# Binding a mixed strand surface on a TIGR03067 domain

A binder for this site has to cover exposed hydrophobic side chains while accommodating the charged and polar groups right beside them. The target is a bacterial TIGR03067 domain-containing protein, and the site is a set of strands where leucine, isoleucine and methionine lie near an arginine and a glutamate, bordered by a proline-rich loop. All structures and binding effects described here come from computation, not from measurement.

Target sequence: MRTPTALTLVLLLACSRGQQEQHAAVPKPPPVDAGPPPPSAFSTAGSDISWLVGTWERQSAPKDWLLFNAPKEVAVIAGAPPAMIARGEFVPTGRSISIFIPGQGGGTVERVLEATPDRSELREAGPPPVTYRRGAPP

Starting minibinder, 85 residues: MKKVEIALESGDEPAILTIDFSEIAKWIEEMEPENWPPYRVYDVELEDGNILTIWLNKETGKVSVSLIGPNGEVGSVQIDEEELQ

Predicted starting complex, target first:
């Protein structure tokens, strides 16, 4: 009854055949994501992470953003337009923040960031060294 | 009838995934989001194992629709929330 050739109204750019698309977008419950969790998330230091929660912008190219979410989640935002390209977990120890992001091939990549004493920057030693400050993607 | 189009880089033939704005609006209304302030994030797993991630910025009203495959992001489109109706 309804034709699947429904016009894609991105008019000026659309030359594609709509009928090539055989995929159905089937809604499902969100899958369980992320690579292996770090060791049990003991808040042994009782760390208050409210200062960390939110979005941090890389100060050098290539641009990306880290979005920290309580109690232990982190996401990487990158690209044009910006998109959430990866999700993982973080473990804070004092001013040091370890983040664990699933890598290609199923493994987990660890990055370690050090907050400055005033907590205005997160710094990753190189190569190359990277600095993040508060900032949202456009 | 507005739609989001995401180009697929398949090894076989070029293809475009299309998703009606009304479907996106329905998912945002009906699904339980993951809360990533200021964002709300909705994952829709497709039959081929790819994940369609919708993330809504509640501060700006921007909605990103990203297709994530086994080898990373395939494509992404950003729209304004008010365009969803």
């Amino acid at each position: 009854m309804r034709t699947p050739t429904a016009l894609t109204l991105v008019l000026l750019l659309a030359c594609s055949r709509g009928q090539q698309e055989q995929h159905a977008a089937v809604p499902k419950p969100p899958p369980v994501d992320a690579g292996p969790p770090p060791p049990s998330a003991f808040s042994t230091a009782g760390s208050d992470i409210s200062w960390l929660v939110g979005t941090w912008e890389r100060q050098s190219a290539p641009k990306d953003w880290l979005l920290f979410n309580a109690p232990k989640e982190v996401a990487v935002i990158a690209g044009a337009p910006p998109a959430m390209i990866a999700r993982g977990e973080f473990v804070p120890t004092g001013r040091s923040i370890s983040i664990f992001i699933p890598g290609q091939g199923g493994g987990t990549v660890e990055r370690v960031l050090e907050a400055t004493p005033d907590r205005s920057e997160l710094r990753e030693a190189g190569p190359p060294p990277v600095t993040y400050r508060r900032g949202a993607p456009p | 009838m507005k739609k989001v189009e995401i180009a697929l880089e398949s090894g076989d033939e070029p293809a475009i995934l299309t998703i009606d704005f009304s479907e996106i609006a329905k998912w945002i209304e009906e699904m339980e989001p993951e809360n990533w302030p200021p964002y709300r994030v909705y994952d829709v797993e497709l039959e081929d194992g790819n994940i369609l991630t919708i993330w809504l910025n509640k501060e700006t009203g921007k909605v990103s629709v990203s297709l994530i495959g086994p080898n990373g992001e395939v494509g992404s489109v950003q729209i304004d929330e008010e365009e969803l109706q």

Each candidate applies a pair of swaps to the incumbent, the best design so far, and is compared with it. Swapped residues always belong to the binder.

## The binder's central strands

The first candidate combines Asp43Trp on strand 4 with Trp55Val on strand 5. Asp43 forms a salt bridge with target Arg87, and Trp55 rests against target Ile77, Ala83 and Met84. The pair is predicted to impair binding severely, and no reliable bound arrangement emerges. Replacing a charge partner with a bulky neutral ring is a plausible cause, though the swaps are not tested separately.

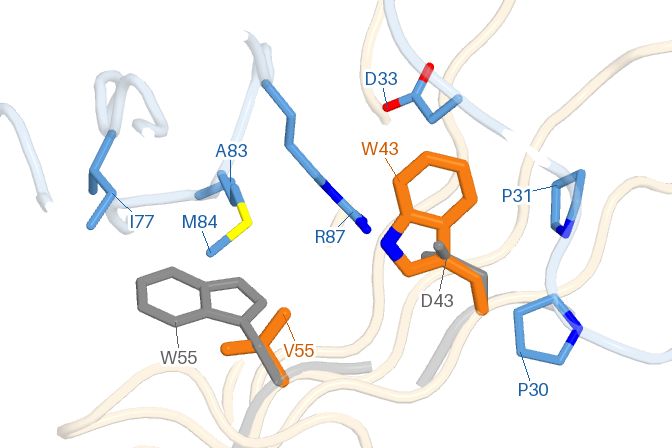
Asp43Trp and Trp55Val laid onto the earlier pose near target Ile77, Met84 and Arg87, with old side chains gray, new ones orange and target residues blue. Throughout, dashed lines are the polar contacts of just the one model drawn; the text counts only contacts that most of the models share.

Val44Gly and Glu45Leu alter neighbors on strand 4. Val44 has no lasting target contact, and Glu45 only grazes target Val26. Together they are predicted to diminish binding sharply. The binder cannot be placed with confidence, perhaps because flexible glycine loosens the strand that carries Asp43.

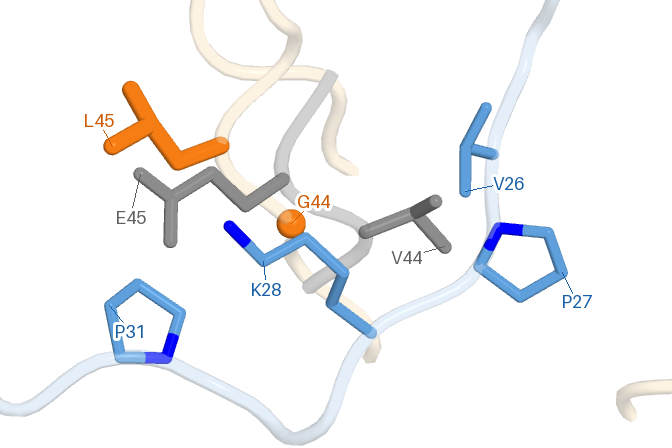
Val44Gly and Glu45Leu laid onto the earlier pose, with target Val26, Pro27 and Lys28.

Tyr39Phe removes the hydroxyl from a strand 4 ring lying against target Leu67 and Ile77, while Lys62Arg changes a strand 6 residue with no regular partner. This candidate is predicted to impair binding greatly, leaving its placement uncertain. Both swaps are conservative, and the known contacts do not explain so large a loss.

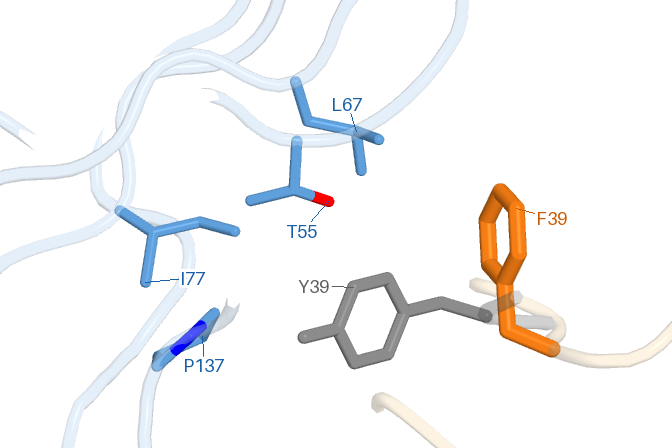
Tyr39Phe laid onto the earlier pose, with target Thr55, Leu67, Ile77 and Pro137.

## Binder strand 3 and the target's charged pair

Glu34Pro on strand 3 comes with Ser76Arg on strand 7. Glu34 forms a salt bridge with target Arg87 but also sits near the like charge of target Glu73, and Ser76 brushes target Pro81 and Ala83. The swaps are predicted to diminish binding steeply, with no dependable pose. Proline removes both a charge and a backbone hydrogen-bond donor, and arginine may crowd the target loop, so either could be responsible.

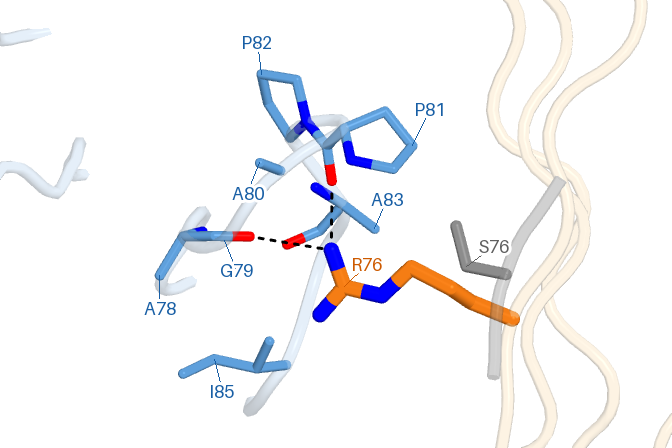
Ser76Arg with target Pro81, Pro82, Ala83 and Ile85.

Leu8His changes a strand 1 residue without stable target contact, and Trp36Thr replaces a strand 3 ring spanning target Leu67, Asn69, Glu73, Val74, Ala75 and Arg87. The combination is predicted to impair binding heavily. No convincing complex forms, plausibly because threonine covers far less surface than an indole ring.

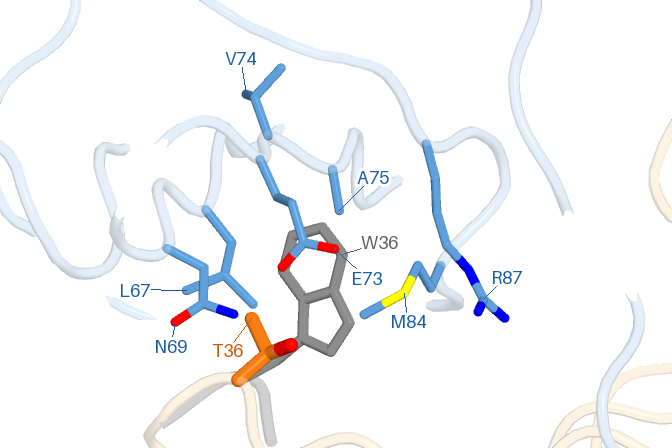
Trp36Thr laid onto the earlier pose, with target Leu67, Asn69, Ala75 and Arg87.

Trp36Gln replaces the same broadly packed ring, alongside Glu47Trp at a loop position with no consistent partner. These swaps are predicted to diminish binding greatly, and the pose is unresolved. Glutamine is longer than threonine, but its flexible polar chain is probably a poor substitute for a flat aromatic face.

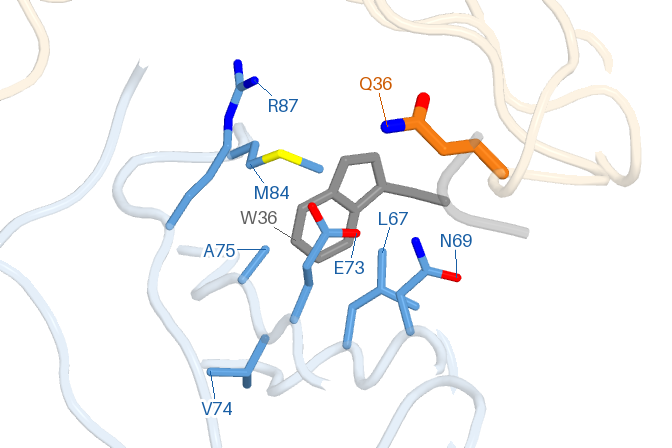
Trp36Gln laid onto the earlier pose, with target Leu67, Glu73, Val74 and Arg87.

## Binder strand 4 and positions outside the contact area

In Glu45Gly with Leu46Glu, both on strand 4, the old glutamate skims target Val26 and the leucine makes no sustained contact. The candidate is predicted to impair binding severely and has no trustworthy placement. Lost contacts explain little here, but adding glycine and trading a hydrophobic residue for a charged one may destabilize the fold.

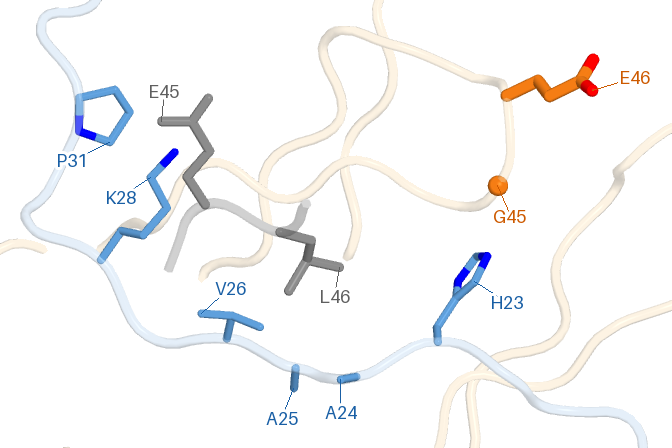
Glu45Gly and Leu46Glu laid onto the earlier pose, with target Ala25, Val26 and Lys28.

Ile16Tyr on strand 2 accompanies Val41Met on strand 4. Ile16 has no persistent partner, while Val41 lightly touches target Met84 and Arg87. The pair is predicted to diminish binding. Met41 packs against both target residues, Tyr16 gains no steady contact, and the pose shifts. The longer methionine may gain its packing at the expense of the overall fit.

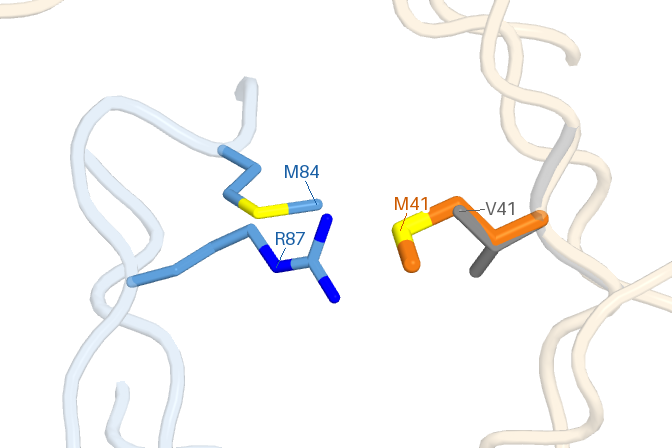
Val41Met with target Met84 and Arg87, the old binder laid onto the new pose.

Ile16Phe is paired with Ile51Val on strand 5, and neither isoleucine regularly meets the target. Predicted binding is essentially unchanged. The pose moves, but neither new residue engages the target, which may be why these hydrophobic replacements are tolerated.

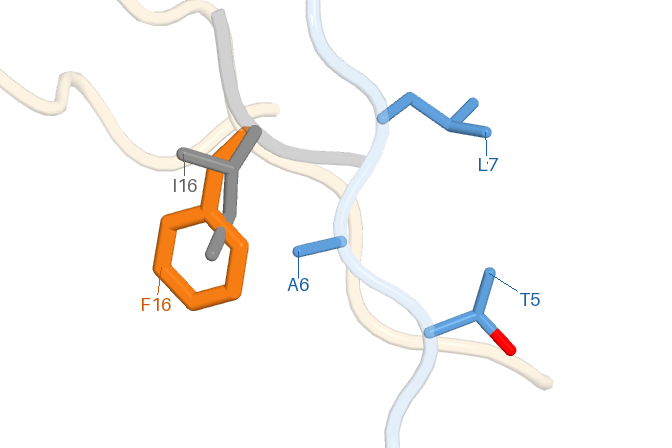
Ile16Phe with target Thr5, Ala6 and Leu7, the old binder laid onto the new pose.

## Around target Asn69

Ile16Asn puts a polar group at the same noncontacting position, and Asn35Tyr changes a strand 3 residue that makes a backbone hydrogen bond to target Asn69. This candidate is predicted to improve binding and becomes the incumbent, with both swaps carried forward. Tyr35 keeps the backbone bond, and Asn16 has no steady partner. In the shifted pose, binder Val74 packs against target Ile85 and binder Ser76 hydrogen-bonds to the backbone of target Pro81. The gain may come from this repositioning, but it cannot be assigned to either swap.

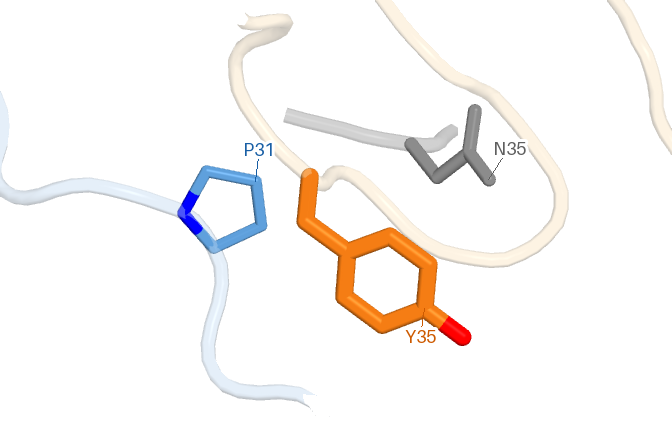
Asn35Tyr with target Pro31.

Tyr35Trp and Trp36Val change the residue bonded to target Asn69 and the ring reaching from target Leu67 to Arg87. They are predicted to impair binding drastically, with no well-defined complex. A tryptophan one position earlier apparently cannot stand in, which fits the way adjacent strand side chains point in opposite directions.

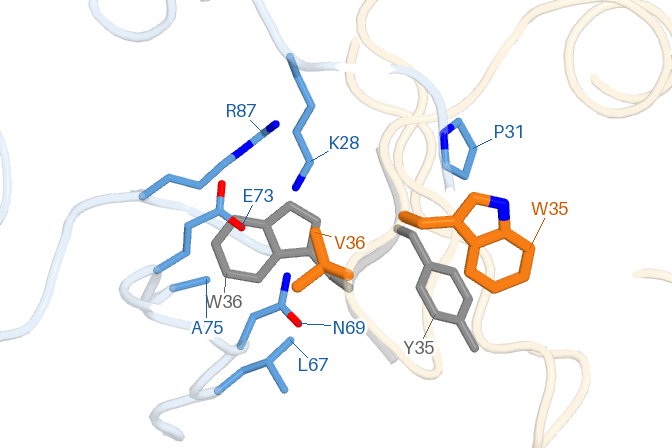
Tyr35Trp and Trp36Val laid onto the earlier pose, with target Leu67, Asn69 and Arg87.

Trp36Glu puts an acid in place of that ring, and Asn71Glu adds another at a loop position that grazes target Gln104. The result is predicted to diminish binding sharply, and no reliable pose is found. Loss of aromatic packing is again a likely cause, possibly compounded by repulsion from target Glu73.

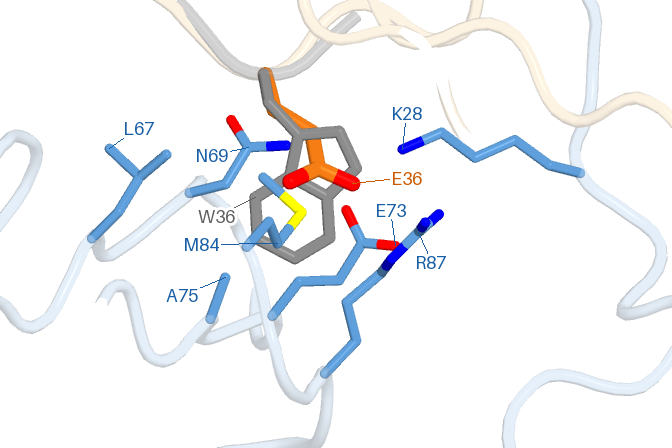
Trp36Glu laid onto the earlier pose, with target Leu67, Glu73 and Arg87.

Glu32Ile and Pro37Ile lie in the loops flanking strand 3. Glu32 has no lasting partner, and Pro37 just reaches target Leu67 and Asn69. The swaps are predicted to impair binding greatly, leaving the binder's position unsettled. The rigid proline may help orient neighboring binder Trp36, though the contacts alone do not establish this.

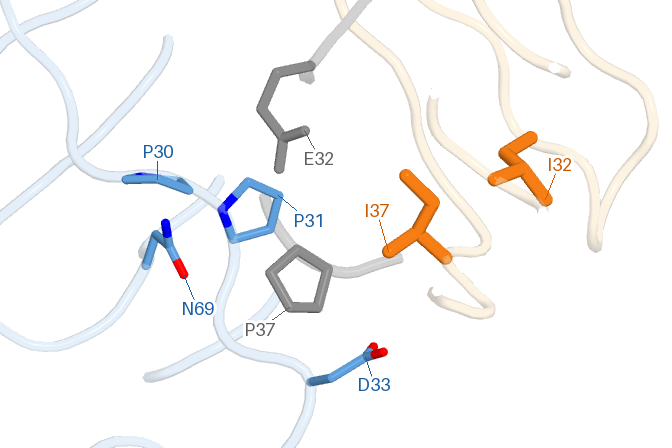
Glu32Ile and Pro37Ile laid onto the earlier pose, with target Pro30, Pro31, Asp33 and Asn69.

## Target Arg87 and the proline-rich loop

Asp43Ser replaces a salt-bridge partner of target Arg87, and Pro70Glu changes a loop residue with no stable contact. Together they are predicted to diminish binding severely. Ser43 scarcely reaches the arginine, and Glu70 finds no partner. As the pose shifts, binder Trp36 gains packing against target Met84, but binder Val41 loses that same residue and binder Val74 loses target Ile85. The missing salt bridge is the likeliest cause, consistent with the Asp43Trp candidate.

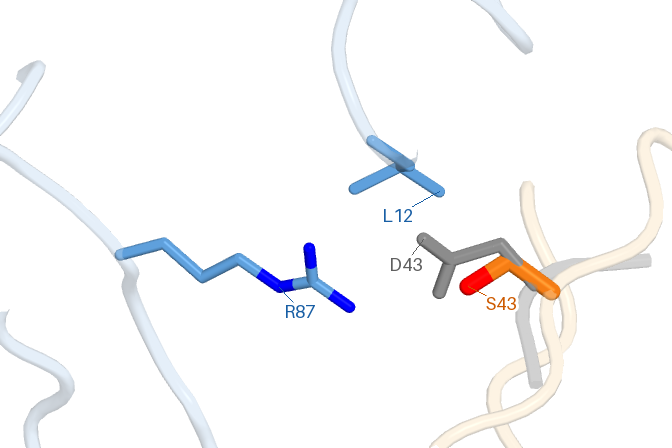
Asp43Ser with target Leu12 and Arg87, the old binder laid onto the new pose.

Asn16Ile restores the original residue at a noncontacting position, while Ser64Asn changes a strand 6 residue hydrogen-bonded to the backbone of target Pro82. The pair is predicted to boost binding, and both swaps enter the incumbent. Asn64 keeps the bond, and Ile16 still has no regular contact. The pose shifts so that binder Trp55 packs against target Pro82, and binder Ser76 and Gln78 hydrogen-bond to the backbones of target Pro82 and Pro138, respectively. Binder Trp36 loses its packing against target Arg87. The longer amide may seat the target loop better, or isoleucine may stabilize strand 2.

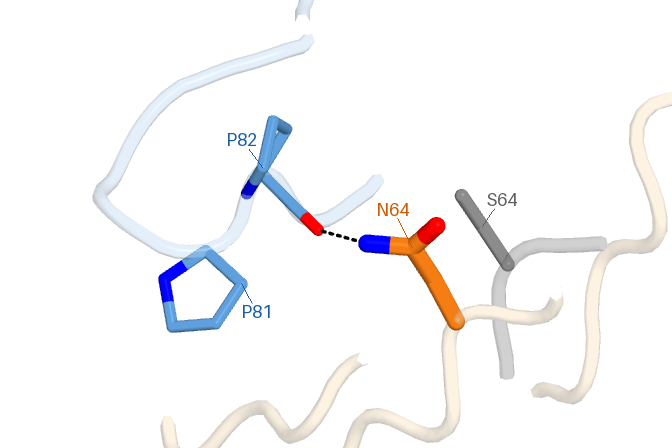
Ser64Asn with target Pro81 and Pro82.

Glu9Tyr changes a strand 1 residue with no consistent partner, and Trp55Ser removes a ring lying against target Ile77, Pro82, Ala83 and Met84. This candidate is predicted to improve binding and takes over as the incumbent. Neither new residue holds a target contact. In the shifted pose, binder Trp36 gains packing against target Met84 and Arg87, and binder Tyr39 against target Ile77, while the newly gained bonds from binder Ser76 and Gln78 disappear. Removing one large ring may let the others settle closer, although Tyr9 could also contribute.

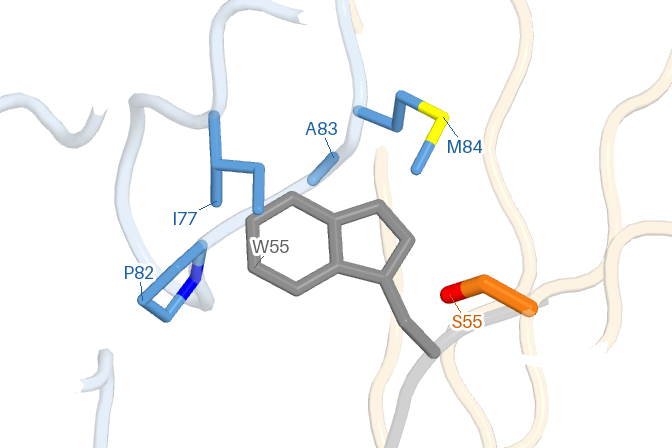
Trp55Ser with target Ile77, Pro82, Ala83 and Met84.

Glu32Gln in a loop and Val44Pro on strand 4 both replace residues without sustained target contact. They are predicted to impair binding severely, and the complex has no dependable arrangement. Proline may disrupt the strand beside binder Asp43, much as glycine may have done at this position.

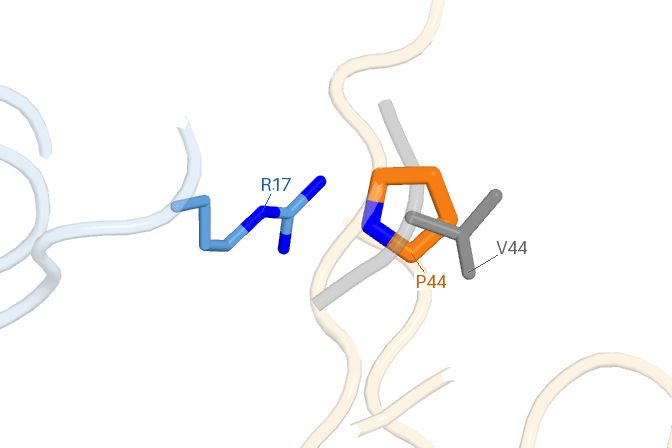
Val44Pro laid onto the earlier pose, with target Arg17.

## The whole interface

The best design overall is the candidate that introduces Glu9Tyr and Trp55Ser. It also carries Asn35Tyr and Ser64Asn, with position 16 back to isoleucine. Together these swaps are predicted to improve binding greatly over the start, and the modelled interface is a confident one.

Final sequence: MKKVEIALYSGDEPAILTIDFSEIAKWIEEMEPEYWPPYRVYDVELEDGNILTISLNKETGKVNVSLIGPNGEVGSVQIDEEELQ

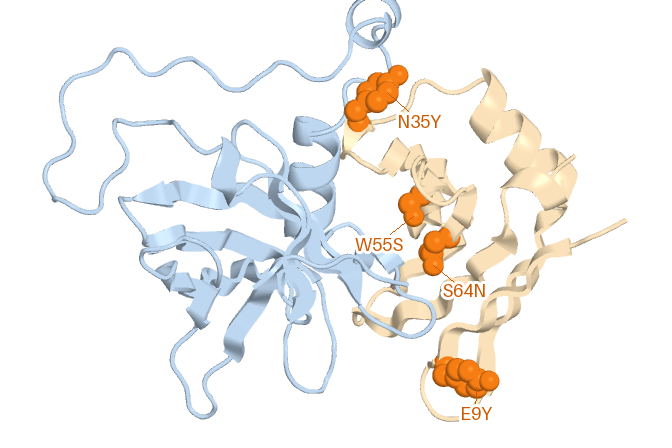
The final complex, with the target pale blue, the binder pale orange and side chains that differ from the start as orange spheres.

The predictions favor a broad aromatic side chain at binder position 36, where tryptophan covers the target surface around Leu67, Ala75, Met84 and Arg87. Binder Tyr39 extends that cover to target Ile77, and binder position 35 makes a backbone bond to target Asn69. Target Arg87 is best met by acids at binder positions 34 and 43, with a hydrogen bond from binder Thr53.

Around this center, the favored design uses aliphatic side chains, with binder Val41 on target Met84 and binder Ile68 and Val74 on target Ile85. At the proline-rich loop, polar binder residues Asn64 and Ser76 bond to the backbones of target Pro82 and Pro81, and binder Gln78 rests against target Pro81. Binder position 55 can be small.

Because every swap comes paired with another, single-position lessons remain inferences. The predictions argue against replacing binder Trp36 with a smaller or polar residue, removing the acids that face target Arg87, or placing glycine or proline in the binder's contact strands, even at positions that do not themselves touch the target.